# A nanobody against a staphylococcal YokE-like PH domain

A tyrosine in the middle of three consecutive aromatic residues is the landmark of this site on the YokE-like PH domain-containing protein from Staphylococcus. It lies on a strand, in a surface that also offers methionines, an arginine and several acidic side chains.

Target sequence: MILDRINPDDLFPTEHIETSVLGIMPYQMKDMTKRFEAAYVATNERLILNVDMDGQFYYRNIQFSEIKGIKTIDNALEITFDYGVFTLEESDADKVKAMSEYLHSKI

Starting nanobody: QVQLQESGGGLVQPGGSLRLSCAASGSTVKDNQVGWYRQAPGKQREPVAISTPFFPPEYAEPVKGRFTISRDNAQNKVYLQMNSLKPEDTAVYYCWLVRRNRPRDSWGQGTQVTVSS

Modelled complex:
Amino acid sequence: MILDRINPDDLFPTEHIETSVLGIMPYQMKDMTKRFEAAYVATNERLILNVDMDGQFYYRNIQFSEIKGIKTIDNALEITFDYGVFTLEESDADKVKAMSEYLHSKI
Amino acid sequence: QVQLQESGGGLVQPGGSLRLSCAASGSTVKDNQVGWYRQAPGKQREPVAISTPFFPPEYAEPVKGRFTISRDNAQNKVYLQMNSLKPEDTAVYYCWLVRRNRPRDSWGQGTQVTVSS
């Protein structure tokens, strides 16, 4: 599984990938924080969050209207939703910047 | 093909409770992310509660402490217990499922919840 790639069959006919960023996502469990490999993939229609949760892969399809905040701090991209804050750390700085600029243009 | 059917909506007074149910077919709820979204008149659809297997549920801030998502894997159903209902909770509520390994959502047809005195 390549987290920052989407099978073309899973894109809508007029949909294409604009930018993506791979990193490590801290995830708060009941009594500890786990760290998963994850990617944000932005298309012209949506934001896709792909997470490798201990060998099980979970996707979340996010409408741009769900994004309540976007922060960048060095090599990290923090995105705030009503239901939580999900941050990619240890990411490529240029891709973090490109994703932040793209998402700001869409919200 | 995944199919989702909601039930349990209706009219309730402020402070009341409702339990929404979602029956799934064509995929299991056990292995997939499931949840509830809602859409009020004139607003965009917004997340309410999201359940990922083996992880704590996630809730939108306005419903934390009042709503509880749960699963019945044997009956292949998802529930939303809604307590202390407010007029602001009035919306069509949609059951939602994302199969693992595929970034495509499945949606129910919706069930209306109206909270009014």
């Amino acid at each position: 599984m390549i987290l920052d790639r989407i099978n073309p069959d899973d894109l809508f006919p007029t949909e294409h990938i604009e930018t993506s960023v791979l990193g490590i996502m801290p995830y708060q469990m009941k009594d500890m924080t786990k760290r998963f490999e994850a990617a944000y993939v932005a298309t012209n229609e949506r934001l896709i969050l792909n997470v490798d949760m201990d060998g099980q892969f979970y996707y979340r399809n996010i409408q741009f209207s769900e994004i309540k905040g976007i922060k960048t701090i060095d090599n990290a991209l923090e995105i705030t939703f009503d239901y939580g804050v999900f941050t990619l750390e240890e990411s490529d700085a240029d891709k973090v910047k490109a994703m932040s600029e793209y998402l700001h243009s869409k919200i | 093909q995944v199919q989702l059917q909601e039930s349990g909506g209706g009219l309730v007074q402020p402070g009341g409770s409702l339990r929404l149910s979602c029956a799934a077919s064509g995929s299991t709820v056990k292995d997939n992310q499931v949840g509830w979204y809602r859409q009020a008149p004139g607003k965009q659809r917004e997340p309410v509660a999201i359940s990922t297997p083996f992880f704590p549920p996630e809730y939108a801030e306005p419903v934390k402490g009042r709503f509880t998502i749960s699963r019945d894997n044997a009956q292949n159903k998802v529930y939303l217990q809604m307590n202390s209902l407010k007029p602001e909770d009035t919306a069509v509520y949609y059951c939602w499922l994302v199969r693992r390994n595929r970034p495509r959502d499945s949606w129910g047809q919706g069930t209306q919840v109206t909270v009014s005195s």

Every structure and every verdict on binding here comes from computation, not experiment. Numbering is sequential along each chain and follows no antibody scheme.

That tyrosine is target Tyr58, initially covered by binder Gln33, Thr52 and Pro53. The binder's CDR3 runs along target Phe57, Tyr59 and Asn61 and reaches Asp10, while its framework meets Ser65, Glu66, Asp82 and Tyr83. Each variant is built on and compared with the parent sequence, the best design up to that point.

## CDR2 and the surroundings of the aromatic strand

Mutating binder threonine 52 to phenylalanine is expected to hurt. The threonine rests against target Met53 and Tyr58, and the variant cannot be placed reliably. A rigid ring may fit this spot poorly, so the starting design remains the parent sequence.

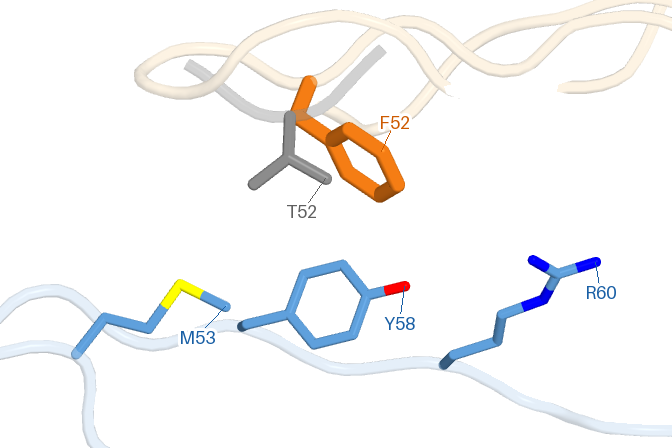
Threonine 52 to phenylalanine, with the old side chain gray, the new one orange, and target Met53, Tyr58 and Arg60 blue. Dashes in these pictures mark polar contacts in a single prediction; the description keeps to bonds found in a majority of the models.

Changing binder isoleucine 50 to serine and arginine 102 to tryptophan gives a much poorer predicted binder. Ile50 lies against target Arg60, and Arg102 in CDR3 forms a salt bridge with target Asp10. With no trustworthy model of the pair, neither mutation can be singled out, and both are dropped.

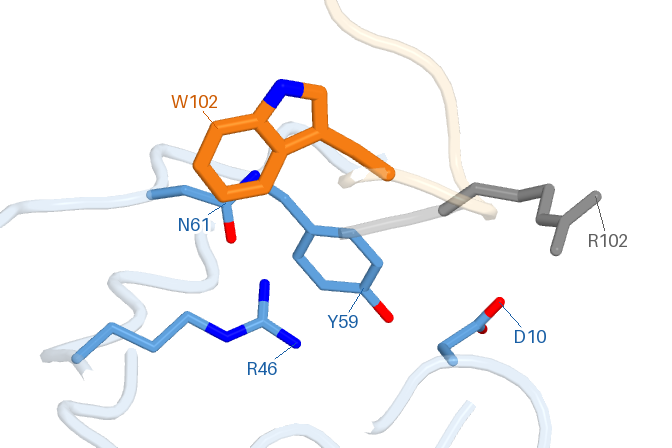
Arginine 102 to tryptophan, overlaid on the parent's pose beside target Asp10, Arg46, Tyr59 and Asn61.

Binder tyrosine 59 to arginine, in CDR2, is predicted to be neutral. Either side chain only grazes target Asp82 and Tyr83, so the new positive charge finds no salt bridge. Binder Glu58 gains a contact with target Phe86, but the parent sequence stays.

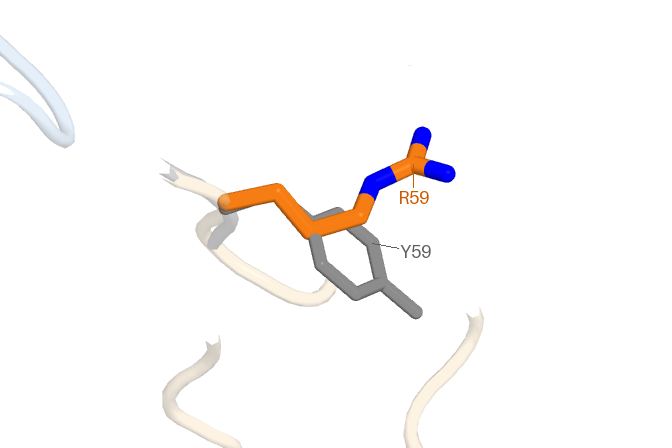
Tyrosine 59 to arginine, with no target residue near enough to draw.

Together, binder glutamine 33 to tryptophan in CDR1 and proline 53 to phenylalanine in CDR2 are predicted to be harmful. Both original residues lean on target Tyr58. Two large rings might crowd it, though the variant's geometry is too uncertain to tell, and neither is kept.

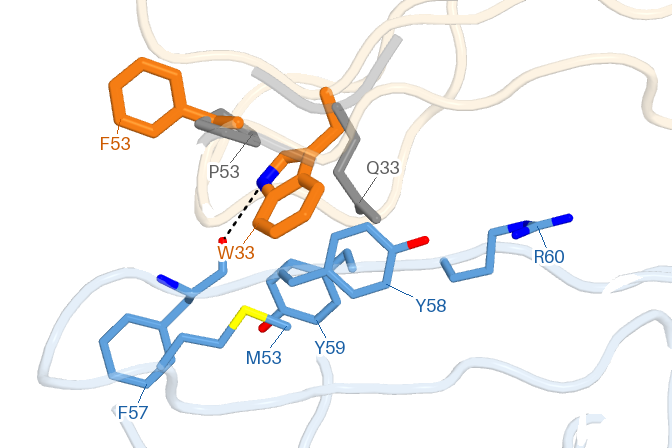
Glutamine 33 to tryptophan and proline 53 to phenylalanine, near target Met53, Tyr58 and Arg60.

Pairing binder proline 53 to tyrosine with arginine 104 to tyrosine is expected to hurt. The parent uses these positions to touch target Tyr58 and Asp10, respectively, and the variant has no dependable pose. Both rejected variants at position 53 make it aromatic, which hints at a preference for proline, although neither isolates that mutation.

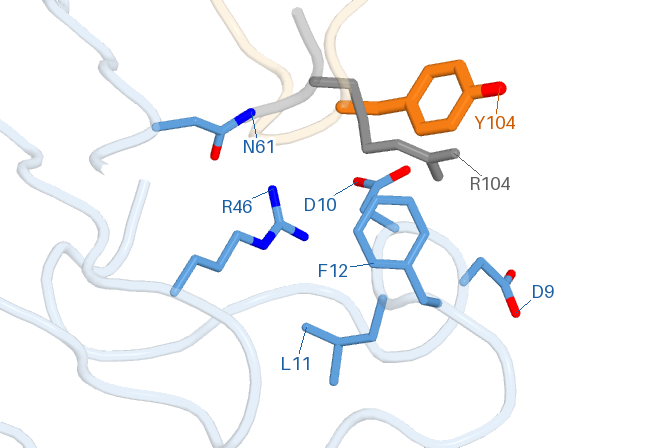
Arginine 104 to tyrosine, near target Asp9, Asp10, Arg46 and Asn61.

The combination of binder phenylalanine 54 to tyrosine, phenylalanine 55 to tyrosine and asparagine 101 to lysine is predicted to be strongly deleterious. In the parent, Phe54 skims target Met29, Phe55 nestles among target Tyr27, Met29, Phe36 and Met53, and Asn101 pairs backbones with target Phe57. A hydroxyl could be costly in that greasy cluster, but three mutations and an unresolved pose leave the cause open. All are discarded.

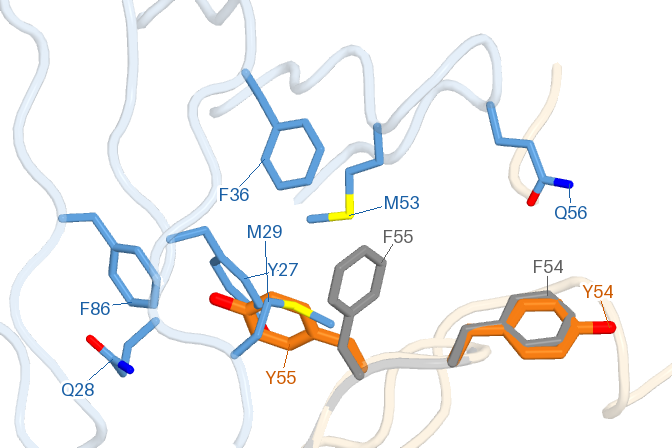
Phenylalanines 54 and 55 to tyrosine, overlaid on the parent's pose near target Tyr27, Met29, Phe36 and Met53.

In CDR1, binder aspartate 31 to glutamate is predicted to be harmless, with no gain to carry forward. Both residues just brush target Tyr58, so the same charge on a longer arm apparently changes little.

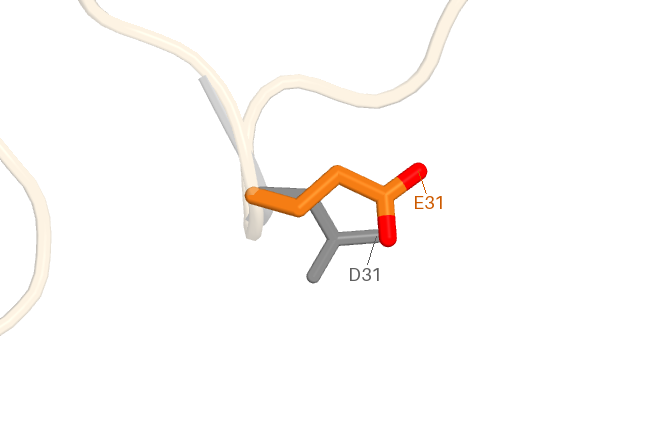
Aspartate 31 to glutamate, with no target residue close enough to show.

## CDR3 along the strand edge

Binder valine 98 to glutamate makes a much poorer predicted binder. The valine sits at the fringe of target Tyr59 and Asn61, and no convincing complex emerges for the variant, which is dropped. One plausible reason is that a carboxylate here would lose water without gaining a compensating charge.

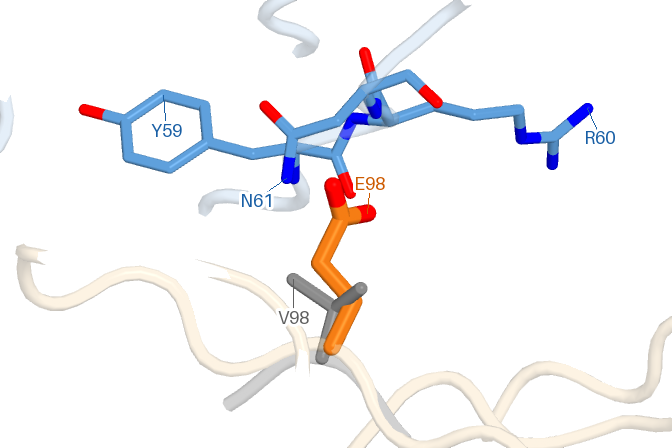
Valine 98 to glutamate, overlaid on the parent's pose by target Tyr59, Arg60 and Asn61.

Mutating binder tyrosine 59 to leucine and asparagine 101 to histidine is expected to hurt badly. Position 59 hardly reaches target Asp82 and Tyr83, whereas Asn101 lies against target Phe57 and bonds to its backbone. The histidine is therefore the likelier culprit, though there is no reliable structure to check. The parent sequence is unchanged.

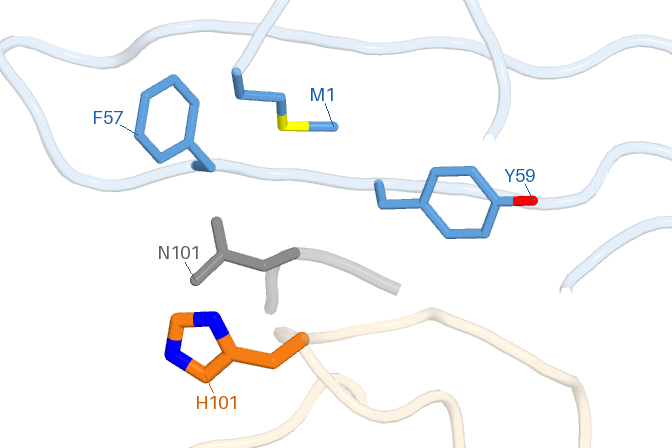
Asparagine 101 to histidine, beside target Met1, Phe57 and Tyr59.

Binder arginine 100 to alanine is predicted to be helpful. The arginine makes only glancing contact with target Gln56 and Phe57, while the alanine settles on target Tyr58. Binder Gln33 gains hydrogen bonds to target Arg60 and the Tyr59 backbone, and binder Trp96 now meets Arg60. Trimming a long, little-used side chain seems to let the surfaces close up. This variant becomes the parent sequence.

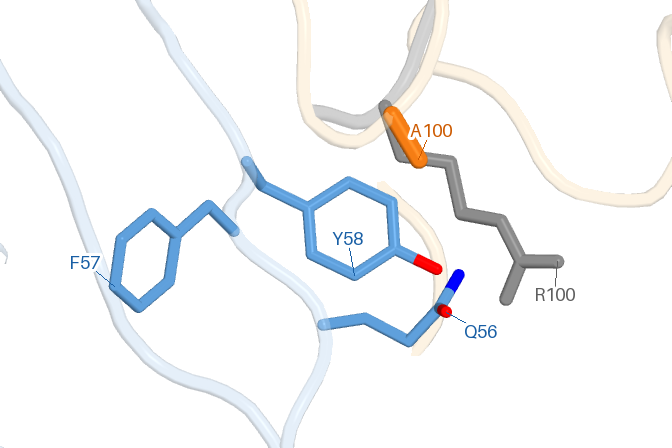
Arginine 100 to alanine, beside target Gln56, Phe57 and Tyr58.

Changing binder aspartate 105 to lysine is predicted to be very harmful. The aspartate touches target Asn61 and hydrogen-bonds to it, while the lysine variant cannot be positioned with confidence. A lysine side chain is longer, oppositely charged and unable to accept a hydrogen bond, any of which could matter. Asp105 stays.

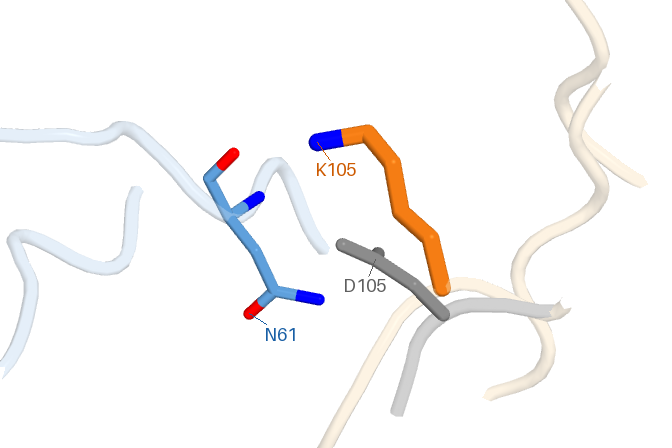
Aspartate 105 to lysine, overlaid on the parent's pose next to target Asn61.

With valine 98 to glutamine and arginine 102 to tyrosine, the nanobody is a much better predicted binder. Gln98 presses against target Tyr59, which valine scarcely reached. Tyr102 only brushes that ring and gives up the salt bridge to target Asp10, but binder Arg104 takes the bridge over, and binder Asn101 gains a hydrogen bond to target Gln56. A few contacts go, including binder Thr52 on target Tyr58 and the backbone bond from binder Pro103 to target Arg46.

The contrast with glutamate suggests that position 98 accepts a longer side chain if it is uncharged. Still, the credit belongs to the pair, and both enter the parent sequence.

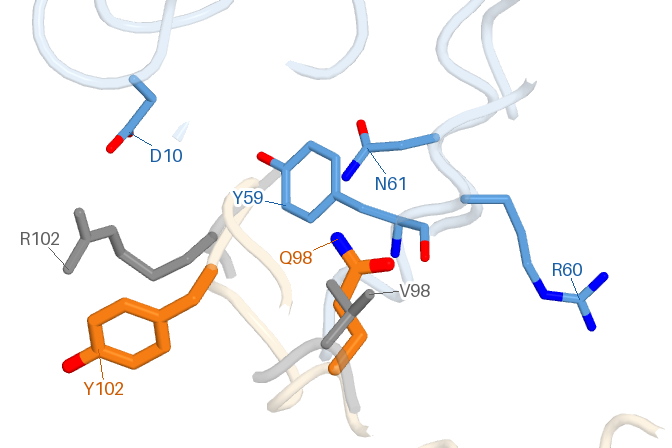
Valine 98 to glutamine and arginine 102 to tyrosine, near target Asp10, Tyr59, Arg60 and Asn61.

## CDR2 and CDR3 around target Arg60 and its strand

Binder threonine 52 to arginine, tyrosine 59 to arginine and proline 103 to valine are together predicted to be neutral. Position 52 trades contact with target Met53 and a hydrogen bond to target Arg60 for a like charge near that arginine. Arg59 remains peripheral, and Val103 keeps proline's contacts with target Ile6, Asp10, Tyr59 and Asn61. Binder Gln98 gains a hydrogen bond while binder Gln33 and Glu58 each lose one, so gains and losses may cancel. The parent sequence stands.

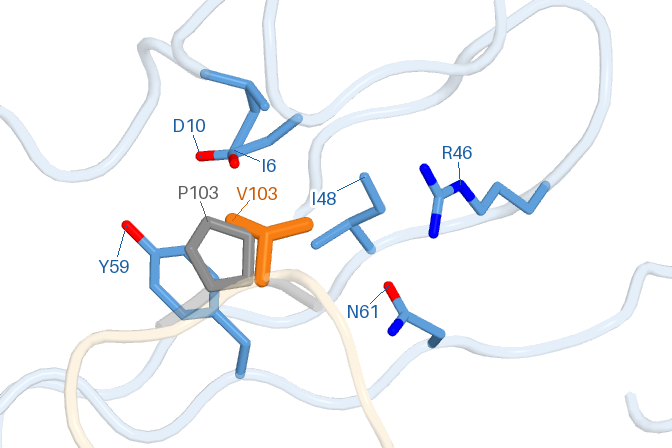
Proline 103 to valine, among target Ile6, Asp10, Tyr59 and Asn61.

Mutating binder asparagine 101 to glycine and tyrosine 102 to lysine is predicted to be strongly deleterious. Glycine keeps the backbone pairing with target Phe57 but loses the contacts with target Met1 and Gln56. Lys102, like the tyrosine, only skims target Tyr59, and binder Arg104 loses its bridge to target Asp10. The missing side chain and a floppier loop could both contribute, and neither mutation is retained.

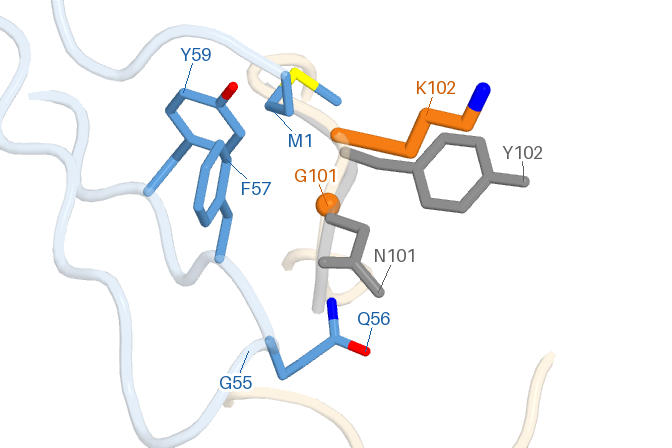
Asparagine 101 to glycine and tyrosine 102 to lysine, near target Met1, Gln56, Phe57 and Tyr59.

Combining binder glutamate 58 to leucine, tyrosine 59 to methionine and proline 103 to valine is expected to help. Position 58 exchanges a hydrogen bond to target Tyr27 and a salt bridge with target Arg60 for nonpolar contact with target Tyr83 and Phe86. Met59 and Val103 keep their predecessors' contacts. Binder Gln33, Ile50 and Thr52 also release Arg60, while Ile50 meets target Tyr83 and binder Phe54 meets target Met53 and Tyr58.

Hydrophobic packing appears to more than repay the lost polar network. Leucine is the likeliest driver but is never tested alone, and all three mutations join the parent sequence.

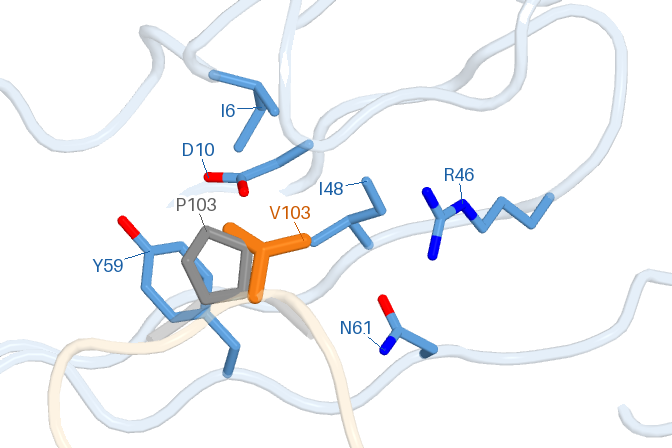
Proline 103 to valine, with target Ile6, Asp10, Arg46, Ile48, Tyr59 and Asn61.

Binder alanine 100 to tyrosine is predicted to be neutral. The ring keeps the contact with target Tyr58 and adds one with target Gln56, without evident benefit, so alanine stays. Bulk alone therefore seems not to explain arginine's disadvantage here, and its charge or flexibility may matter more.

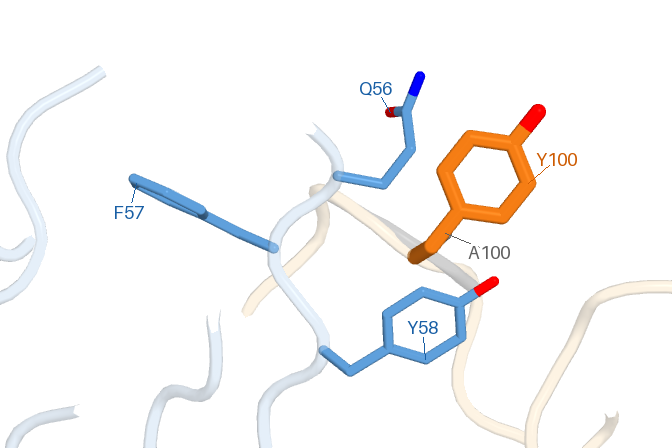
Alanine 100 to tyrosine, beside target Gln56, Phe57 and Tyr58.

## The whole interface

The best design carries Leu58, Met59, Gln98, Ala100, Tyr102 and Val103. It is a much better predicted binder than the starting nanobody, and its interface is modelled with confidence.

Final nanobody: QVQLQESGGGLVQPGGSLRLSCAASGSTVKDNQVGWYRQAPGKQREPVAISTPFFPPLMAEPVKGRFTISRDNAQNKVYLQMNSLKPEDTAVYYCWLQRANYVRDSWGQGTQVTVSS

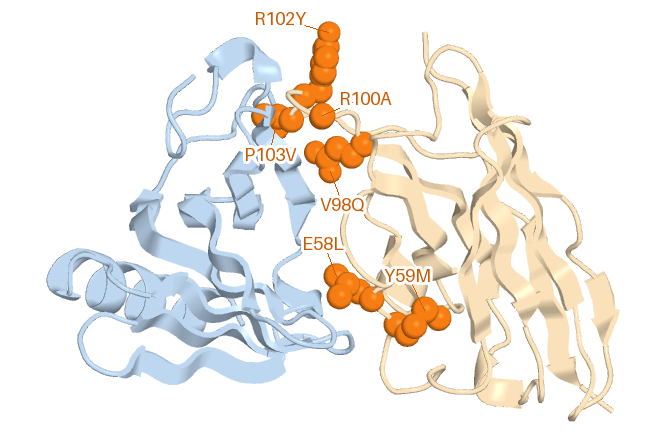
The final complex, with the target pale blue, the binder pale orange and the side chains that differ from the start as orange spheres.

The predictions favor a CDR3 that follows the target's aromatic strand. That means an uncharged glutamine at binder position 98 against target Tyr59, alanine or tyrosine at 100 on Tyr58, asparagine at 101 along the Phe57 backbone, and proline or valine at 103 near Ile6. Binder Asp105 hydrogen-bonds to target Asn61, and an arginine, at 104 in the best design, pairs with target Asp10.

In CDR2 they favor nonpolar coverage, with binder Phe55 among the target's methionines and aromatics, Pro53 and Phe54 joining CDR1's Gln33 on target Tyr58, and Ile50 and Leu58 on target Tyr83. Binder positions 31 and 59 look tolerant. The clearest things to avoid are phenylalanine at binder position 52, glutamate at 98 and lysine at 105. On the weaker evidence of combined mutations, the predictions also disfavor aromatics at 53 and replacing Asn101.